The target was a bacterial condensation domain-containing protein.

Target sequence: MVLRSVSPSADIGSLRMWHVTLTVSGESQPIDHVRQALERLSHAHPFLLEARYGNDRAELRYWEEAEGMDAAVAIASAMWGTNERSSRLPGWDVVGLQVLDRQTYLLHEPLRVLPPEGRIAPF

Starting nanobody, numbered sequentially rather than by an antibody scheme: QLQLVESGGGLVQAGGSLRLSCTASGSVSYMGWFRQGPGKEREFVASIIVRVDIIYYVDSVKGRFTISRDNAKNTLYLQMNSLKSEDTAVYYCAAKKSPSIHGPVHWGKGTRVTVSS

Folding the sequences together gives this model.
């Protein structure tokens, strides 16, 4: 059962929320280095929903605010590139992106799946 | 600066219940509960993404814990039922004003929950 929502009137703002799945990939790194980089990312972003990783790629899931789909894509594409986390995995770039609005996310996503054992885990 | 005030922690017998509260000093886009047990890393418990009205729970508390929010008071509640010794932890409220993933996260000071056998 979905818990009681916050007031519908609180959702009338001009900005929308988008569910983002972001995939980054690059030169193979020791698995512990990738794990440590993503753990640092999760500490900086506690509301990151999930991160999965291997030696040469990672998949991140989170909610983002943007006025429209084009803006959401632009913000998500830039998420990786200029912060300390990208410098700890040099040469890794965005290679995949899924952006869904709330209604599409809820239609296509099974019930709110709790993070599996650990929000940060291998594929 | 956004401030978070938690309350409701205490000592309770296994099988018992507690209700935690966290009041934010202003509007927030994300609120959630995290906990840190003895000798463990802080872990996610439950969250609400306010503007989309979507709630997430960690698997170990699903069906036992219920998150709810009073928008008028900027207060997040965590109703904890059927408590187990493994729920013993310091519970932290966290919140973000900005709905962007990049905005700063604010943390409460924590409230201790001890579940005795």

All structures and binding outcomes were computed rather than measured, with each effect judged from a predicted complex.

## Mutant 1: Tyr56

Of the starting baseline and a mutant with aspartate in place of Tyr56, the baseline was the better predicted binder. The tyrosine had lain against target Leu49 and Arg112 and hydrogen-bonded to Trp63 and Tyr105. Aspartate, probably too short to do the same, only grazed Leu49. Binder Glu41 also came near the like-charged target Glu39.

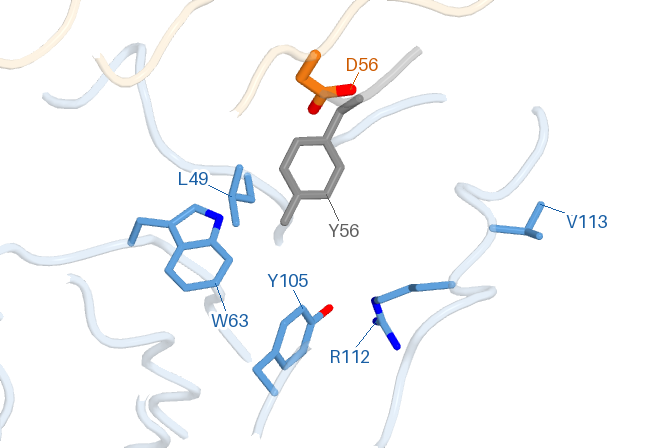
Aspartate (orange) in place of Tyr56 (gray), with target Leu49, Trp63, Tyr105 and Arg112 in blue. The close-ups each come from a single predicted structure, whose polar contacts are dashed; the description keeps to bonds found in a majority of the models.

## Mutant 2: Val105

Tryptophan in place of Val105 was a large loss for predicted binding. Valine had rested on target Pro46, and the mutant could not be placed reliably, suggesting too little room for an indole ring.

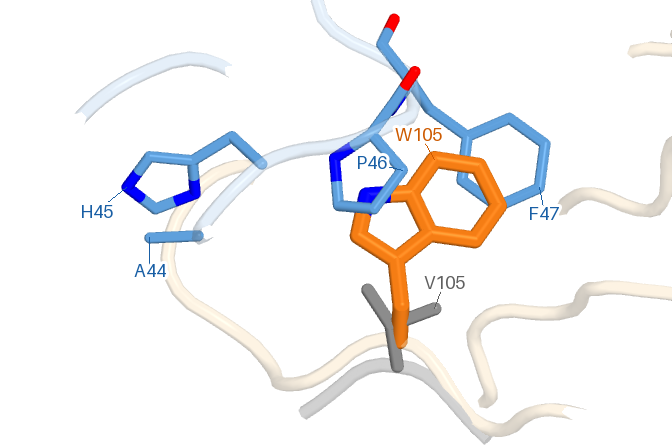
Tryptophan in place of Val105, overlaid on the baseline pose, with target Pro46 and Phe47.

## Mutant 3: Ile48

For threonine in place of Ile48, the computed verdict was neutral, and the baseline stood. Neither side chain made consistent contact with the target, although binder Arg51 lost its packing against target Leu15.

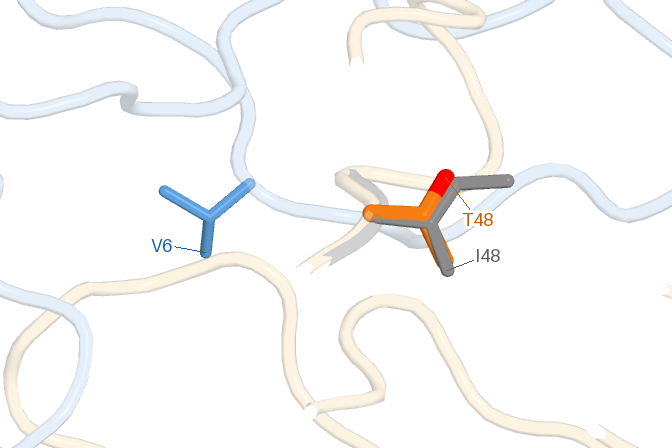
Threonine in place of Ile48, with target Val6.

## Mutant 4: Ile54 and Ile101

With glutamate in place of Ile54 and leucine in place of Ile101, predicted affinity fell. Ile54 had packed against target Trp63 and Tyr105, which glutamate only brushed, and binder Tyr56 lost its hydrogen bond to Trp63. Leu101 kept target His45 and Tyr62, added Leu48, and moved its backbone hydrogen bond from His45 to Glu64. A carboxylate on an aromatic patch seemed the likelier cause, though it was not tested alone.

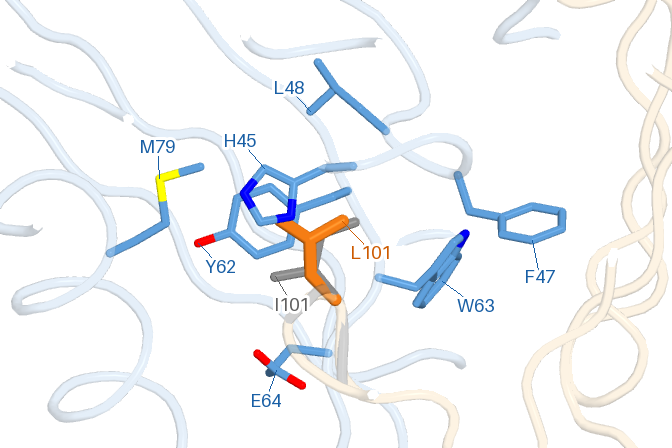
Leucine in place of Ile101, with target His45, Leu48, Tyr62 and Glu64.

## Mutant 5: Tyr56 and Lys96

Against a mutant with tryptophan in place of Tyr56 and phenylalanine in place of Lys96, the baseline was by far the better predicted binder. Trp56 kept target Leu49 but none of the tyrosine's hydrogen bonds, and Phe96 met target Pro46 instead of Phe47. The binder shifted, and its Ile101 lost hold of target His45. Either ring could have driven the movement.

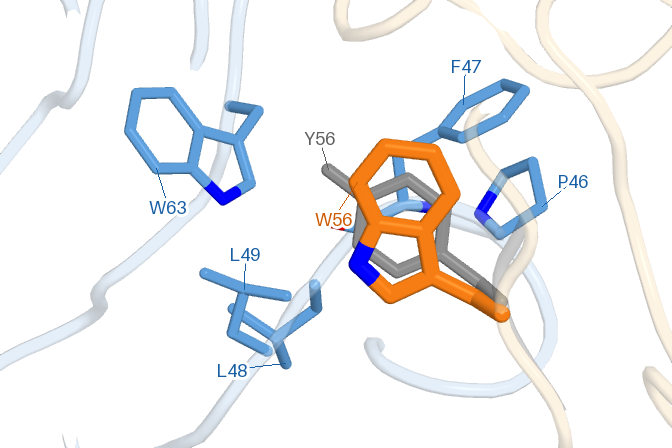
Tryptophan in place of Tyr56, with the old binder overlaid on the new pose and target Leu49 and Trp63 drawn.

## Mutant 6: Val50 and Lys96

Isoleucine in place of Val50 with arginine in place of Lys96 was predicted to be binding-neutral and was not kept. Position 50 had no stable target contact either way. Arginine lay against target Phe47 as lysine had, plausibly through a similar aliphatic stem, and binder Val105 also reached that ring.

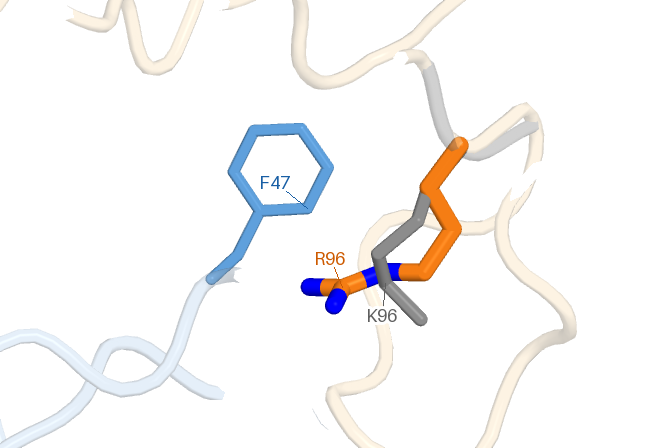
Arginine in place of Lys96, with target Phe47.

## Mutant 7: Gly32, Ile54 and Ile101

For glutamate in place of Gly32, proline in place of Ile54 and valine in place of Ile101, the computed verdict was a large loss. No dependable complex emerged. Glutamate may have crowded target Phe47, which glycine had just skimmed, while replacing the isoleucines put their packing against target Trp63, Tyr105, His45 and Tyr62 at risk.

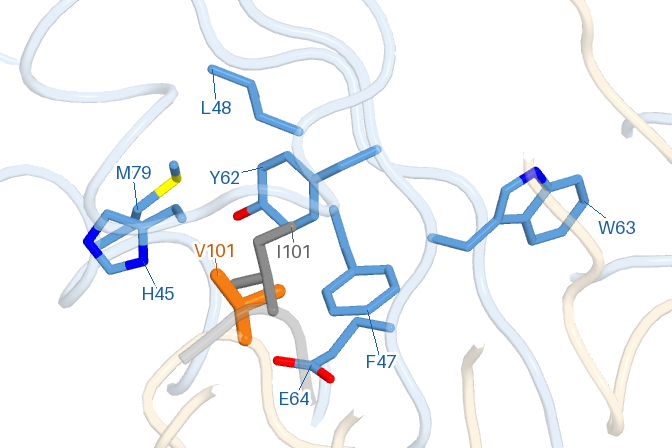
Valine in place of Ile101, with target His45, Leu48 and Tyr62.

## Mutant 8: Arg51, Tyr56 and Val105

With aspartate in place of Arg51, valine in place of Tyr56 and tryptophan in place of Val105, predicted affinity fell sharply. The binding mode was uncertain, as it had been with Trp105 alone. Reversing the charge of Arg51, which had formed a salt bridge with target Glu65, and removing the Tyr56 ring may have added to the damage.

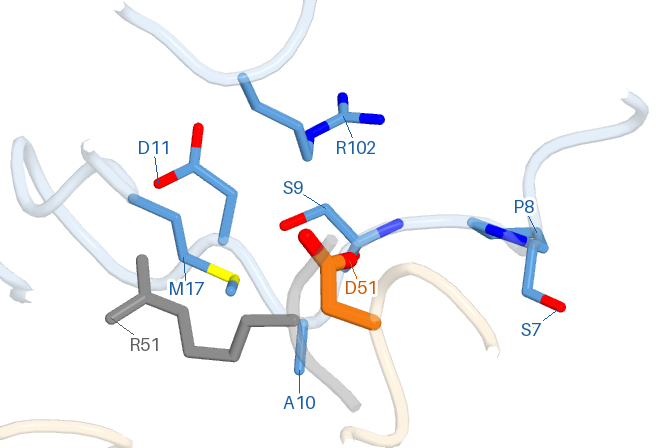
Aspartate in place of Arg51, with target Asp11, Met17 and Arg102.

## Mutant 9: Ala94

Between the baseline and a mutant with tyrosine in place of Ala94, the prediction strongly favored the baseline. Alanine's methyl group had sat against target Phe47. The mutant found no convincing pose, presumably because a second ring could not fit there.

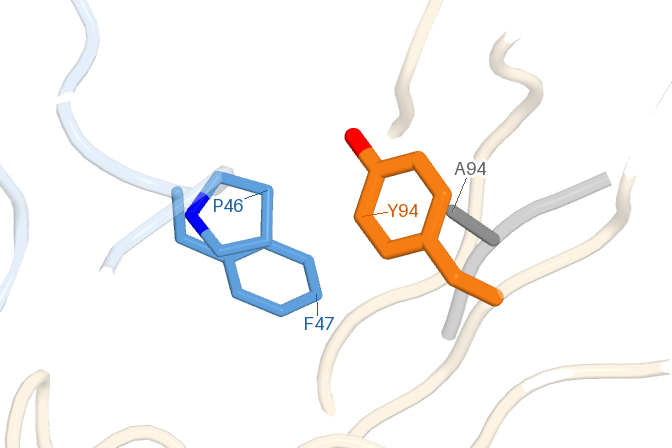
Tyrosine in place of Ala94, with target Pro46 and Phe47.

## Mutant 10: Ile55 and Ile101

Leucine in place of both Ile55 and Ile101 was neutral for modelled binding, so neither was retained. Position 55 still only grazed target Arg112. Leu101 preserved the contacts with target His45 and Tyr62 and added Leu48 and Met79. This tolerance pointed again to Glu54 as the problem in mutant 4.

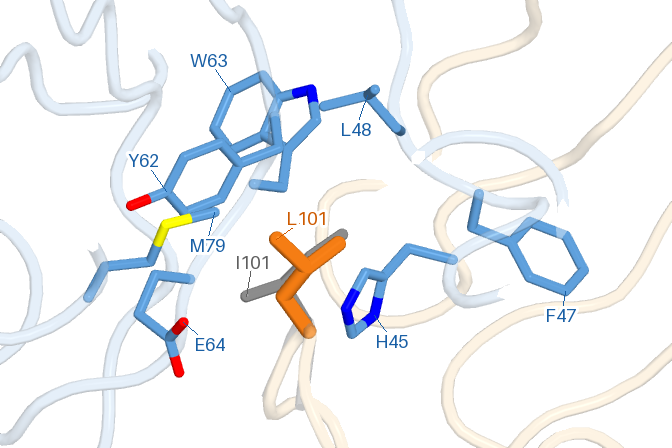
Leucine in place of Ile101, with target His45, Leu48, Tyr62 and Met79.

## Mutant 11: Gly32 and Asp53

For methionine in place of Gly32 and tyrosine in place of Asp53, the predicted result was a heavy loss. The binder could not be positioned with confidence. Asp53 had made no lasting target contact, so bulk at position 32, beside target Phe47, was the more plausible cause.

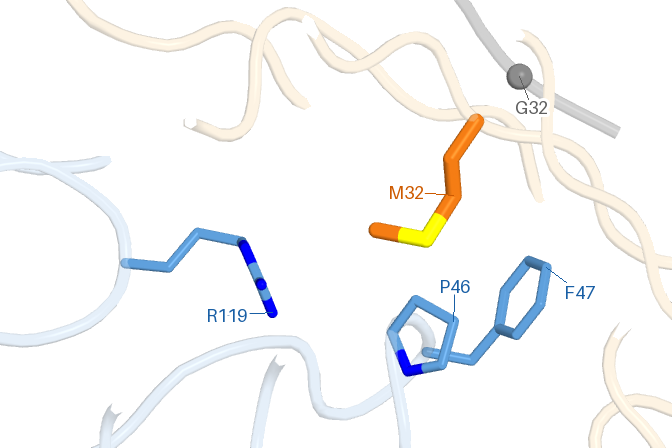
Methionine in place of Gly32, with target Pro46, Phe47 and Arg119.

## Mutant 12: Val52

With isoleucine in place of Val52, predicted affinity rose, and this mutant became the baseline. Both residues packed against target Met17, Trp63 and Arg102 and made a backbone hydrogen bond to Arg102. The unchanged partners did not explain the gain, though the extra carbon may have filled the space more snugly.

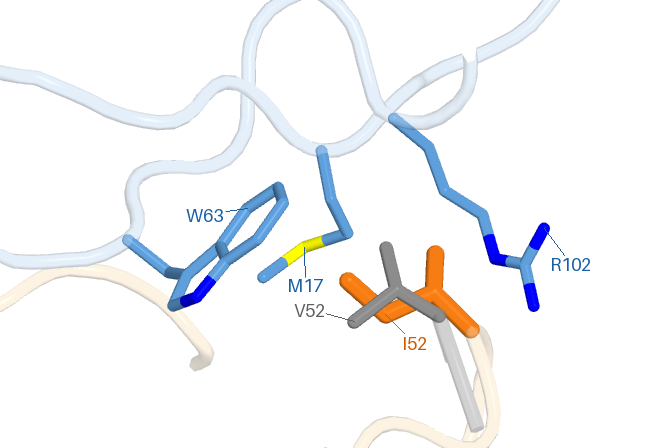
Isoleucine in place of Val52, with target Met17, Trp63 and Arg102.

## Mutant 13: Ala95 and Lys96

Compared with a mutant carrying tryptophan in place of Ala95 and aspartate in place of Lys96, the baseline was expected to bind better. Position 95 still skimmed target Phe47 and position 96 still leaned on it, so the contacts offered no clear reason. A carboxylate beside the ring, or strain from the tryptophan, might have been responsible.

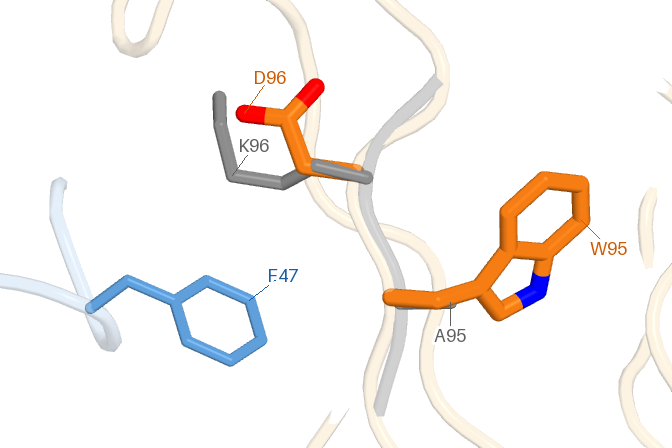
Tryptophan in place of Ala95 and aspartate in place of Lys96, with target Phe47.

## Mutant 14: Tyr56

Arginine in place of Tyr56 was a loss for predicted binding. It reached target Leu49 and Leu114 but gave up the hydrogen bonds to Trp63 and Tyr105. Binder Ile54 also parted from target Tyr105, and binder Tyr57 lost a backbone hydrogen bond with Leu114, suggesting that this whole edge loosened.

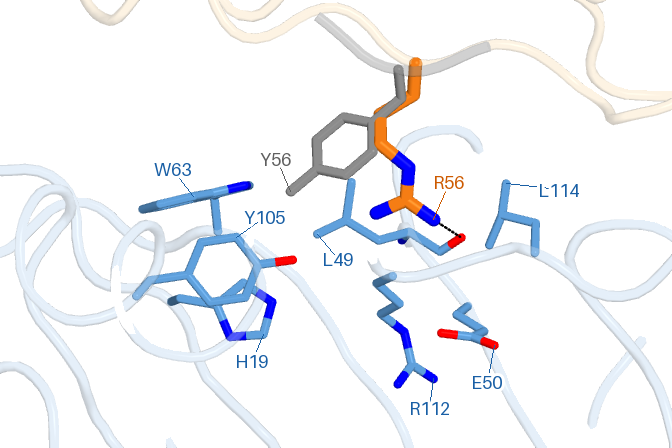
Arginine in place of Tyr56, with target Leu49, Trp63, Tyr105 and Leu114.

## Mutant 15: Ile55 and Pro99

For threonine in place of Ile55 and alanine in place of Pro99, the computed verdict was a gain, and both were carried forward. The contacts did not show why: position 55 still brushed target Arg112, and position 99 still lay against target Met17 and Glu65. A freer loop or a more polar edge could have helped.

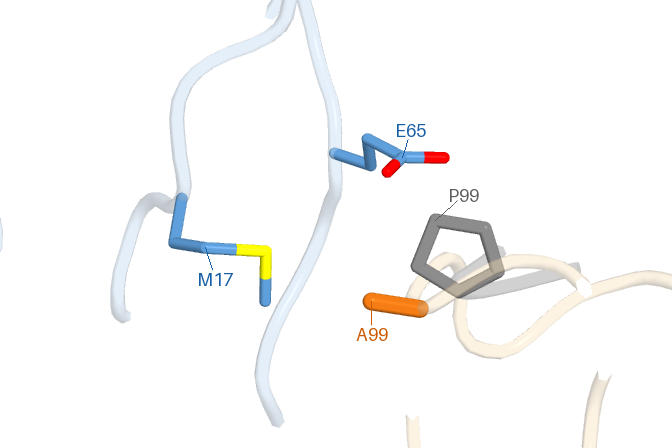
Alanine in place of Pro99, with target Met17 and Glu65.

## Mutant 16: Arg51, Ile54 and Lys97

With lysine in place of Arg51, tyrosine in place of Ile54 and glutamate in place of Lys97, predicted affinity rose, and all three entered the baseline. Lys51 kept the salt bridge to target Glu65 and the hydrogen bond to the Leu15 backbone, and added packing against Met17. Tyr54 retained target Trp63 and Tyr105, traded Arg112 for Leu106 and Glu109, and hydrogen-bonded to Glu109. Binder Tyr56 switched its hydrogen bonds to target Arg61 and the Leu49 backbone, while position 97 still had no regular partner. Tyr54 looked well suited to a hydrophobic patch with an acidic rim, but no mutant isolated its contribution.

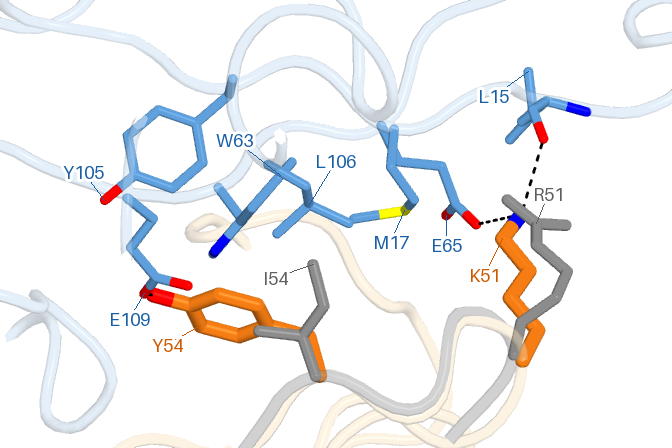
Tyrosine in place of Ile54 and lysine in place of Arg51, with target Met17, Trp63, Glu65, Tyr105 and Glu109.

## Mutant 17: Tyr56

Of the baseline and a mutant with proline in place of Tyr56, neither was the better predicted binder, so tyrosine stayed. Proline lost the hydrogen bonds and only grazed target Leu49 and Arg112. However, binder Tyr54 now covered Leu49, binder Tyr57 paired its backbone with that of Arg112, and binder Phe44 met target Leu114, which may have compensated.

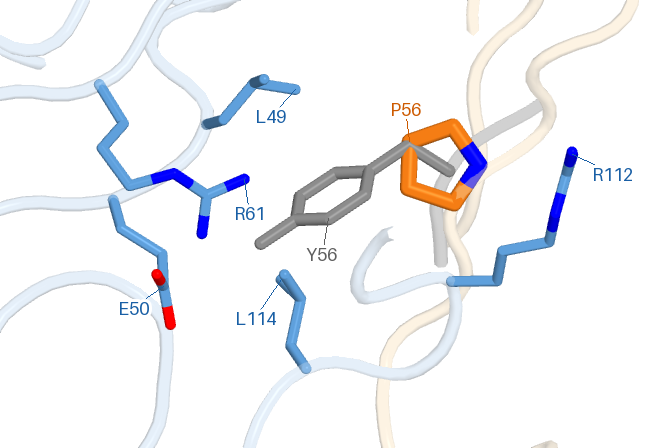
Proline in place of Tyr56, with target Leu49, Arg61, Arg112 and Leu114.

## The final design

The best design was mutant 16, predicted to bind far better than the start. It carried Lys51, Ile52, Tyr54, Thr55, Glu97 and Ala99.

Final sequence: QLQLVESGGGLVQAGGSLRLSCTASGSVSYMGWFRQGPGKEREFVASIIVKIDYTYYVDSVKGRFTISRDNAKNTLYLQMNSLKSEDTAVYYCAAKESASIHGPVHWGKGTRVTVSS

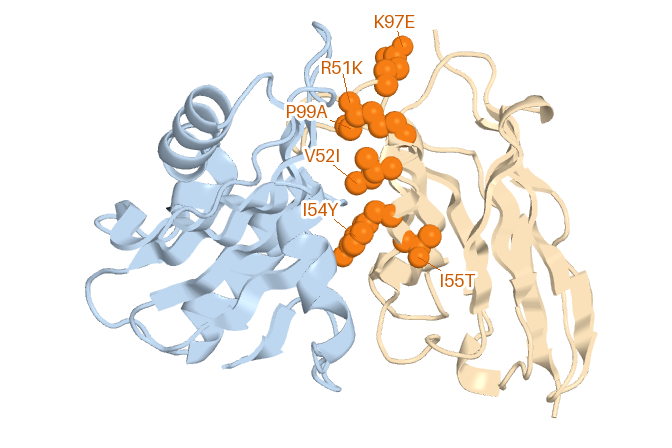
The final complex, with the target pale blue, the binder pale orange and the mutated side chains as orange spheres.

The predictions favored a close fit around target Pro46 and Phe47, supplied by binder Tyr30, Phe34, Ser47, Ala94, Lys96, Val105 and Trp107. Bulk was best avoided at Gly32, Ala94 and Val105, since every mutant enlarging them fared far worse, although Gly32 was never changed alone. Lysine or arginine suited position 96, and isoleucine or leucine suited position 101, against target His45 and Tyr62.

Around target Met17 and Trp63, the models favored isoleucine at binder position 52 and, within combined mutations, tyrosine at 54, alanine at 99 and a positive residue at 51 facing target Glu65. Charged replacements at 54 and 56 appeared only in weaker predicted binders. Tyrosine remained the choice at 56, though proline did about as well in the design carrying Tyr54.